Substitutions in a nanobody against a PepSY domain-containing protein

The target is a PepSY domain-containing protein from Eubacteriales.

Target sequence: MMRMEGKEHLNRISRETAMQIAGRELPRVEKIHLWVFPALSYEEGIPVYLLKAYADLTSYDIILDARNGNIIKRTERCL

Starting nanobody, numbered sequentially along the chain: DVQLVESGGGLVQPGGSLRLSCAASGFTSSITGMGWFRQAPGKEREFIGAISLIFGITYYEVSEKGRFTISRDNSKNTLYLQMNSLRPEDTAVYYCAAASRRYSGAFLDYWGQGTLVTVSS

Predicted complex (target, then binder):
């Protein structure tokens, strides 16, 4: 049985991987001007990455499960 | 490489204002954006807003609408954060960050050491 304390830091996908996954969910990833680096947060005890991407007229908010990359929420807003 | 140095932090009363500065130096031609983040005690670092230096567009986190203004000196590599109507919950270390072409315009590599803002009676 492996110890859990030492492995909690290893049970998250990388921020770079989170950005790749988030990029696949955007209609025009090449039009992104700025990425706000994935911030680690918690949703009801689940570690998540909060990502924001900014294009000319649109922003995207994406919440990813930090353990596996599953998209929890995706929101598009007009700027 | 790029160095970022924040200044202007301090103690201010609720309802007050403060202007933070971030001076960028070094290979600043590689920078495509500059932004402000903050980290309150016991909390994760959060995004305040940023400017795309390529496109000249300024972006704000929705929760900060109207109280904080980001600007820059057109002749210098200096970014400003004007904070008005300050509240105790704005107490945090404020960080300047820069985005570069290396990571597709993401705020990954360049961070200042931070400047402490304390809002208290």

All structures and binding outcomes here are computed predictions, not measurements.

Design 1 makes A50E and I57F in the binder's CDR2 loop. In the starting nanobody, the first reference, Ala50 grazes target Leu34 and Ile57 rests against target Asp56. Is the predicted effect on affinity positive, negative, or null?

Result: Strongly negative, with no reliable binding pose. Placing a charged glutamate beside a nonpolar leucine may be costly.

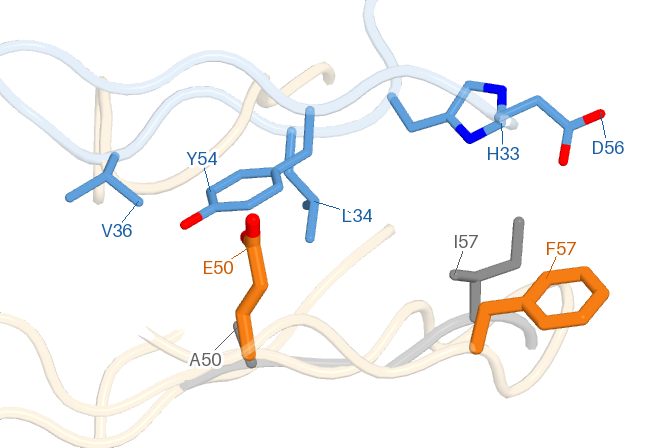
A50E and I57F on the reference pose, with old side chains gray, new ones orange, and target residues, including Leu34 and Asp56, blue. These views use one predicted model apiece and draw its polar contacts as dashes; the text follows the consensus of the predictions, so the two can differ.

Design 2 makes F55W and Y59D. Phe55 touches target His33, while Tyr59 hydrogen-bonds to target His33 and the Ala55 backbone and lies against Leu34, Tyr54 and Leu79. Which word fits the predicted binding: stronger or weaker?

Result: Neither; about equal, so the reference stays. The binder docks differently, with Trp55 against target Ala39 and Leu50 to Lys52, and Asp59 salt-bridged to target Arg15. These contacts may compensate for the old ones.

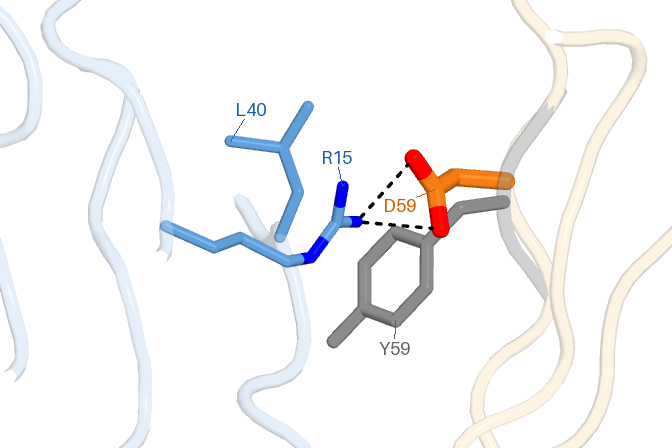
Y59D near target Arg15 and Leu40, with the old binder laid onto the new pose.

Design 3 makes I57P and, in CDR3, A106P. Ile57 contacts target Asp56, and Ala106 target Met19. Is this variant predicted to bind more strongly?

Result: No, it appears comparable and is not kept. The pose shifts, and backbone hydrogen bonds to target Trp35 pass from binder Gly105 and Phe107 to Pro106 and Leu108, perhaps an even trade.

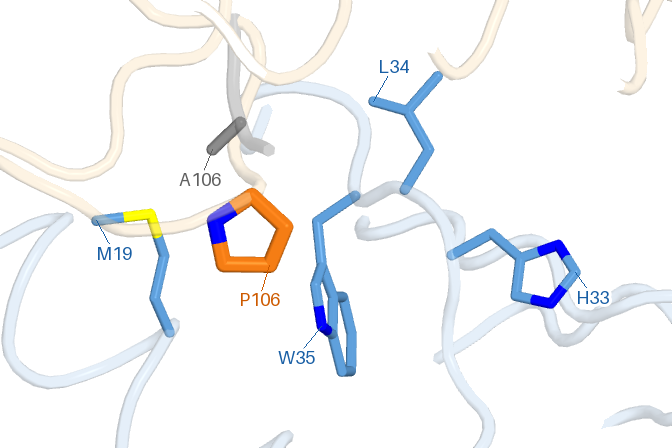
A106P with target Met19, His33, Leu34 and Trp35.

Design 4 makes G105A and L108M. Gly105 shares a backbone hydrogen bond with target Trp35, and Leu108 leans on target Phe37. Which direction does predicted affinity move?

Result: Downward. No dependable pose emerges, so contacts cannot explain the loss.

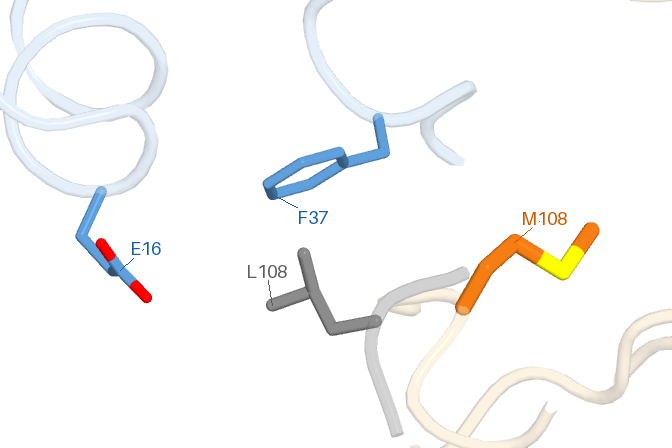
L108M on the reference pose, near target Glu16 and Phe37.

Design 5 makes G105Q and A106P, replacing the glycine bonded to target Trp35 and the alanine against target Met19. Is the predicted effect positive, negative, or null?

Result: Strongly positive, and this becomes the reference. Gln105 lies against target Gly23 and Trp35 and hydrogen-bonds to the latter. Pro106 meets target His33 and Leu34 and pairs with the Trp35 backbone. Binder Phe107 moves onto target Met19 and Trp35, though binder Glu61 loses its salt bridge to target Lys52. Glutamine's reach probably helps and proline may stiffen the loop, but neither is tested alone.

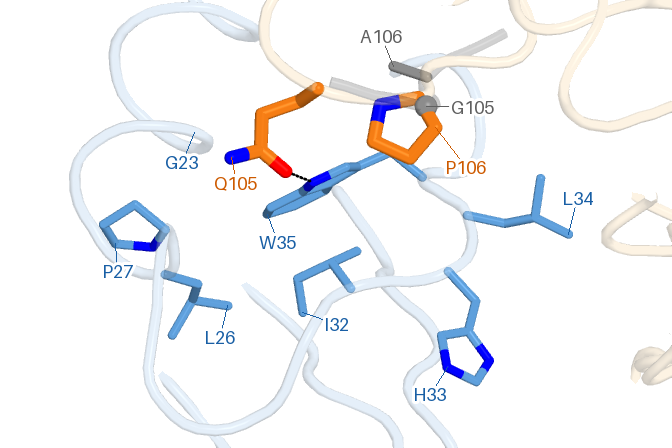
G105Q and A106P near target Gly23, His33, Leu34 and Trp35, with the old binder laid onto the new pose.

Design 6 makes F55N and Q105S. Phe55 now touches target Lys31 and His33, and Gln105 target Gly23 and Trp35. Is modelled binding stronger or weaker?

Result: Much weaker, with no convincing pose. Both smaller side chains may fall short of the target.

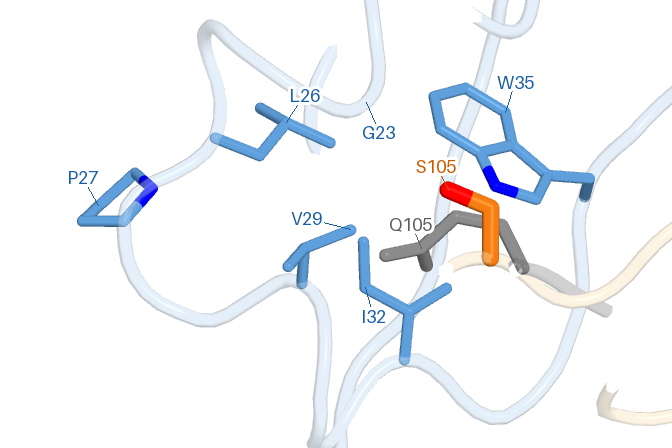
Q105S with target Gly23, Pro27 and Trp35.

Design 7 makes S52I and L108F. Ser52 brushes target His33 and Leu34, while Leu108 now sits on target Leu34 and pairs with the Trp35 backbone. Is tighter binding predicted?

Result: No, it appears far weaker, and the binder's placement is uncertain. The added bulk may crowd target Leu34.

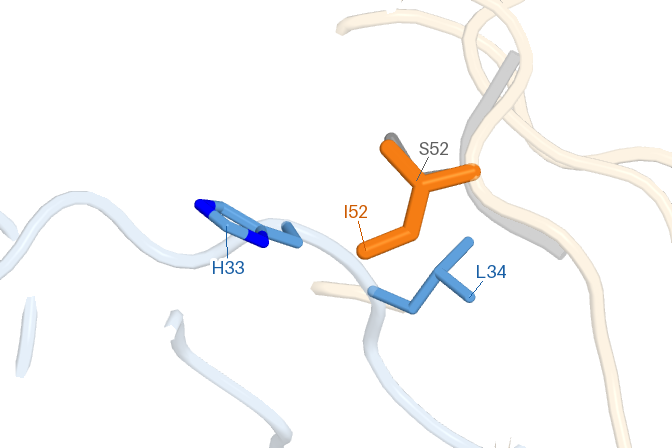
S52I on the reference pose, beside target His33 and Leu34.

Design 8 makes I57Q and Y59W. Ile57 skims target His33 and Asp56, while Tyr59 bonds to target His33 and Ala55 amid Leu34, Tyr54 and Leu79. Which way does computed affinity move?

Result: Sharply downward, without a reliable pose. Tryptophan is larger than tyrosine and lacks its hydroxyl, which may spoil the fit.

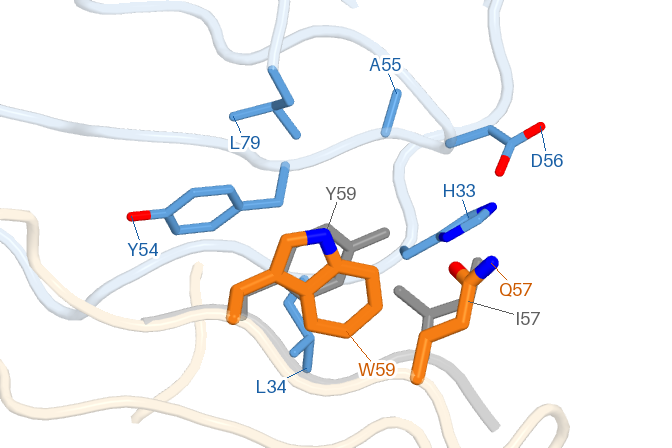
I57Q and Y59W on the reference pose, near target His33, Tyr54 and Asp56.

Design 9 makes M34L in CDR1 and Y103L in CDR3. Binder Met34 has no lasting target contact, and Tyr103 only just reaches target Glu16. Is the predicted effect positive, negative, or null?

Result: Positive, and both substitutions join the reference. Leu103 settles against Met19 and Gln20 on the target helix. Binder Arg102 gains a salt bridge to target Glu16, and binder Glu44 a hydrogen bond to the target Leu40 backbone. Leucine plausibly suits the nonpolar methionine. Binder Leu34 makes no steady contact but could act indirectly.

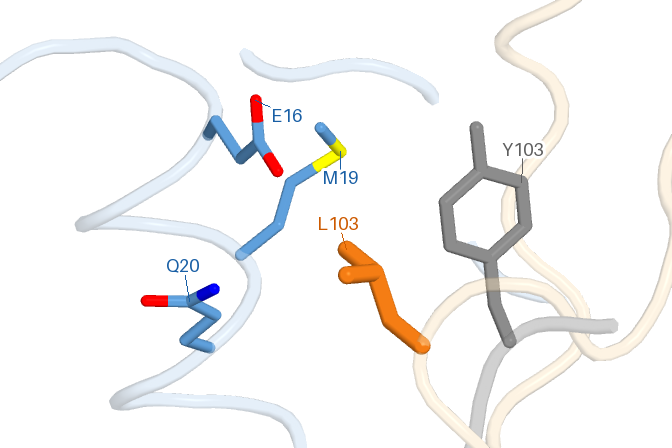
Y103L with target Glu16, Met19 and Gln20.

Design 10 makes Y59A and L108W. Tyr59 contacts target His33, Tyr54, Ala55 and Leu79, and Leu108 target Leu34 and Trp35. Is predicted binding stronger or weaker?

Result: Much weaker. The pose shifts, and although Trp108 reaches the same partners, Ala59 keeps only target Tyr54. Losing the tyrosine's ring and hydrogen bonds probably contributes.

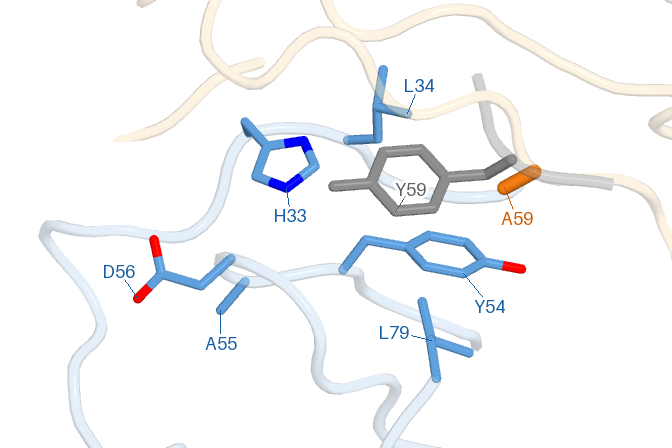
Y59A with target His33, Tyr54, Ala55 and Leu79.

Design 11 makes L103S and Q105G. Leu103 rests on target Met19 and Gln20, while Gln105 touches target Gly23 and Pro27 and bonds to Trp35. Is stronger binding expected?

Result: No, it appears weaker. Ser103 has no steady partner, Gly105 only grazes target Trp35, and the salt bridge to target Glu16 disappears. The small residues seem unable to reach the helix.

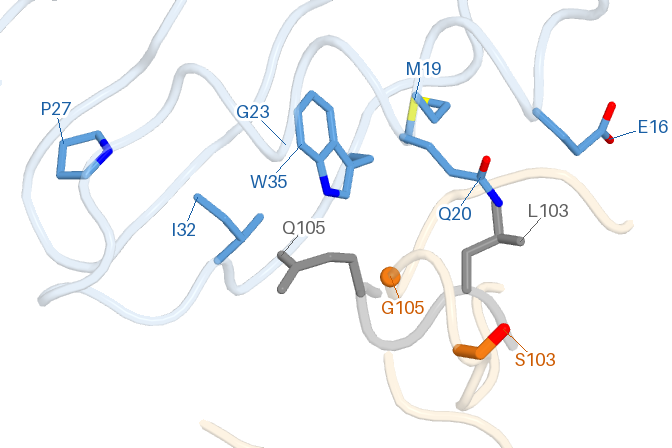
L103S and Q105G with target Met19, Gln20, Gly23 and Trp35.

Design 12 makes F55L and Q105G. Phe55 lies against target Lys31 and His33, and Gln105 contacts target Gly23, Pro27 and Trp35. Where does predicted affinity move?

Result: Far downward, with no trustworthy pose. Losing the aromatic ring may compound the loss of glutamine.

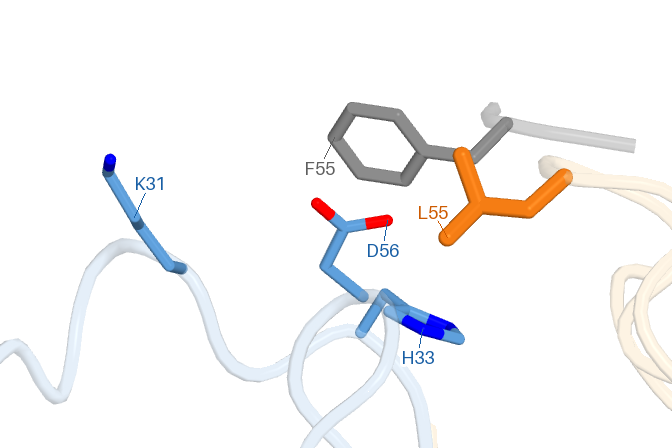
F55L with target Lys31, His33 and Asp56.

Design 13 makes A99G and L103D. Ala99 brushes target Leu34, and Leu103 covers target Met19 and Gln20. Is the modelled effect positive, negative, or null?

Result: Strongly negative, and the pose is unresolved. Aspartate may be repelled by target Glu16, while glycine could loosen the loop.

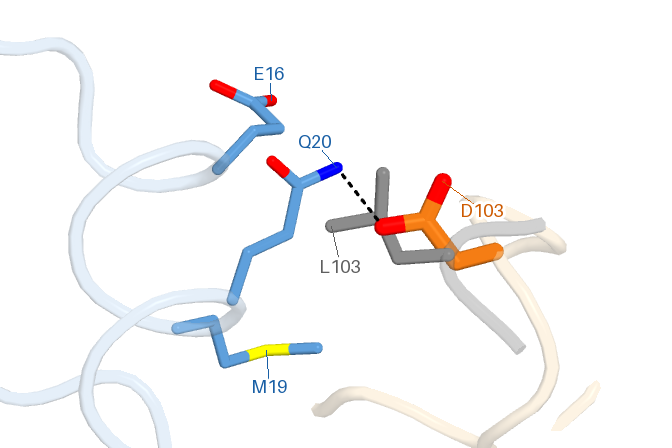
L103D with target Glu16, Met19 and Gln20.

Design 14 makes Y59I and P106G. Tyr59 bonds to target His33 and Ala55, and Pro106 lies along target His33 to Trp35. Is computed binding stronger or weaker?

Result: Much weaker, with no dependable pose. Isoleucine's side chain cannot hydrogen-bond and glycine adds flexibility; either could matter.

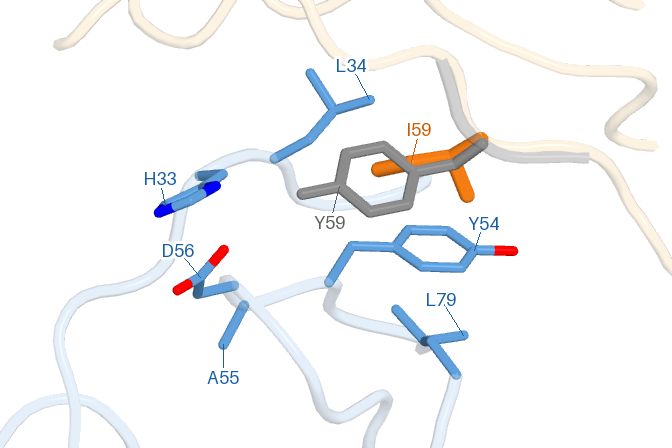
Y59I on the reference pose, near target His33, Tyr54 and Ala55.

Design 15 makes F107T and L108G. Phe107 nestles among target Met19, Gly23 and Trp35, and Leu108 contacts target Leu34 and Trp35. Is this variant predicted to bind more strongly?

Result: No, it appears far weaker and cannot be placed reliably. Stripping two neighbouring hydrophobic side chains likely removes too much packing.

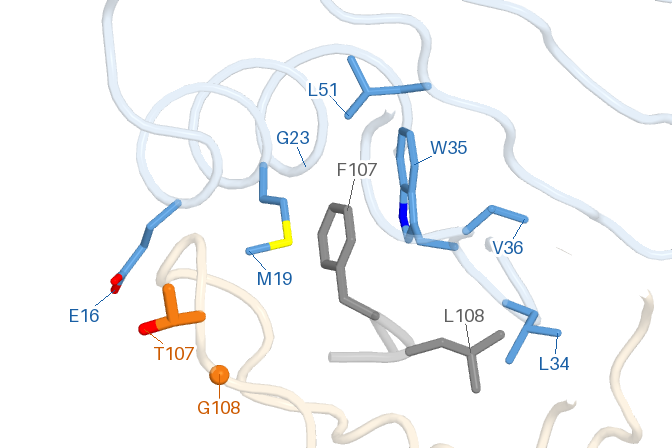
F107T and L108G on the reference pose, near target Met19, Leu34 and Trp35.

Design 16 makes Q105T and P106T. Gln105 reaches target Gly23, Pro27 and Trp35, and Pro106 follows target His33 to Trp35. Which direction does expected affinity move?

Result: Steeply downward, without a clear pose. Threonine probably supplies neither glutamine's reach nor proline's rigidity.

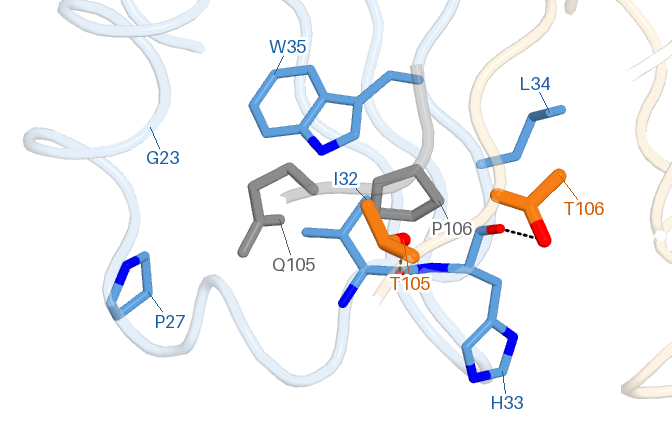
Q105T and P106T with target Gly23, Pro27, His33 and Trp35.

Design 17 makes F55H and D109G. Phe55 touches target Lys31 and His33, and Asp109 target Met19 and Phe37. Is the predicted effect positive, negative, or null?

Result: Strongly negative, with no convincing pose. A more polar ring at 55 or lost packing at 109 could be responsible.

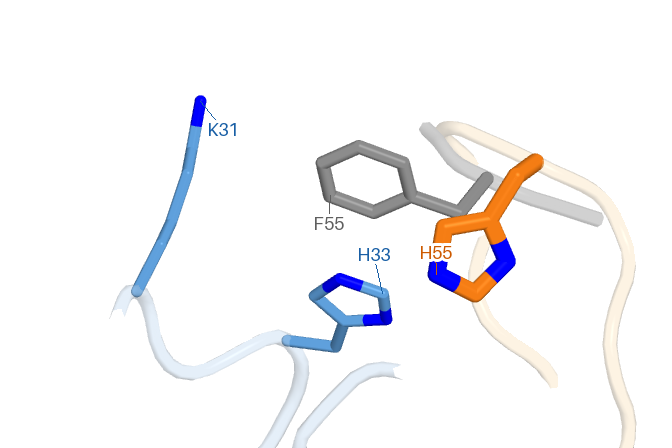
F55H on the reference pose, beside target Lys31 and His33.

Design 18 makes F55Y and F107Y, adding a hydroxyl to each ring. Phe55 meets target Lys31 and His33, and Phe107 target Met19, Gly23 and Trp35. Is predicted binding stronger or weaker?

Result: Much weaker. Tyr107 gains a hydrogen bond to the target Met19 backbone, but the rings lose target Lys31 and Gly23. Accommodating the hydroxyls may cost more than that bond repays.

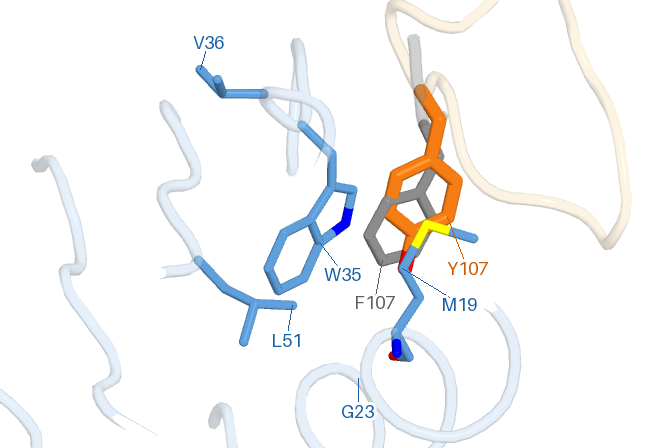
F107Y with target Met19, Gly23 and Trp35.

Design 19 makes R101Y and F107L. Arg101 has no steady target partner, while Phe107 sits among target Met19, Gly23 and Trp35. Is tighter binding predicted?

Result: No, it appears far weaker. Tyr101 also lacks a partner, Leu107 misses target Gly23, and binder Leu103 slips off target Met19. Leucine may underfill the ring's site, though an indirect effect of R101Y remains possible.

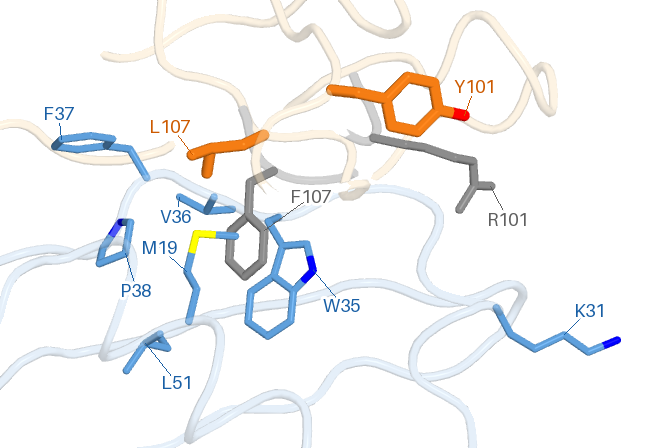
R101Y and F107L with target Met19, Lys31 and Trp35.

The best overall is design 9, which carries M34L, Y103L, G105Q and A106P and is predicted to bind far more strongly than the start, with a confidently modelled interface.

Final sequence: DVQLVESGGGLVQPGGSLRLSCAASGFTSSITGLGWFRQAPGKEREFIGAISLIFGITYYEVSEKGRFTISRDNSKNTLYLQMNSLRPEDTAVYYCAAASRRLSQPFLDYWGQGTLVTVSS

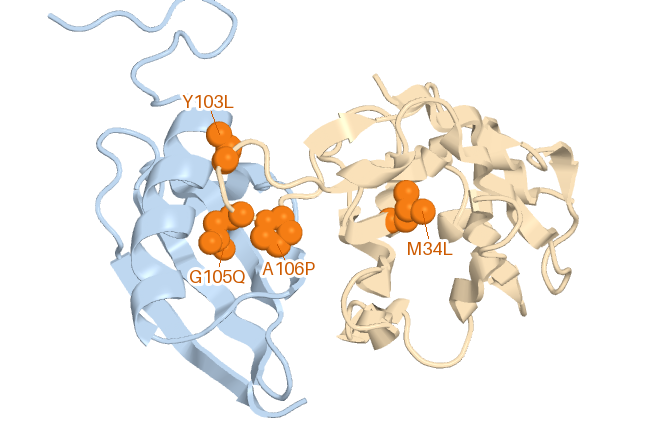
The final complex, with the target pale blue, the binder pale orange and substituted side chains as orange spheres.

The predictions favor a CDR3 that pairs its backbone with target Trp35 and covers the neighbouring helix. That means leucine at 103 for target Met19 and Gln20, a long, hydrogen-bonding glutamine at 105, proline at 106 along the strand, phenylalanine at 107 among target Met19, Gly23 and Trp35, and leucine at 108 on target Leu34.

In this pose they also favor binder Phe55 against target Lys31 and His33, and binder Tyr59 for both packing and hydrogen bonds. The binder's framework Phe37, Phe47 and Trp111 cover target Val36, Phe37 and Tyr54, while binder Glu44 and Arg102 form salt bridges with target Arg15 and Glu16, respectively.

The predictions disfavor small polar or acidic residues at 103, short side chains at 105, resizing 108, and replacing the rings at 55, 59 or 107, even with close relatives. Because substitutions come in pairs throughout, each single-position preference remains an inference.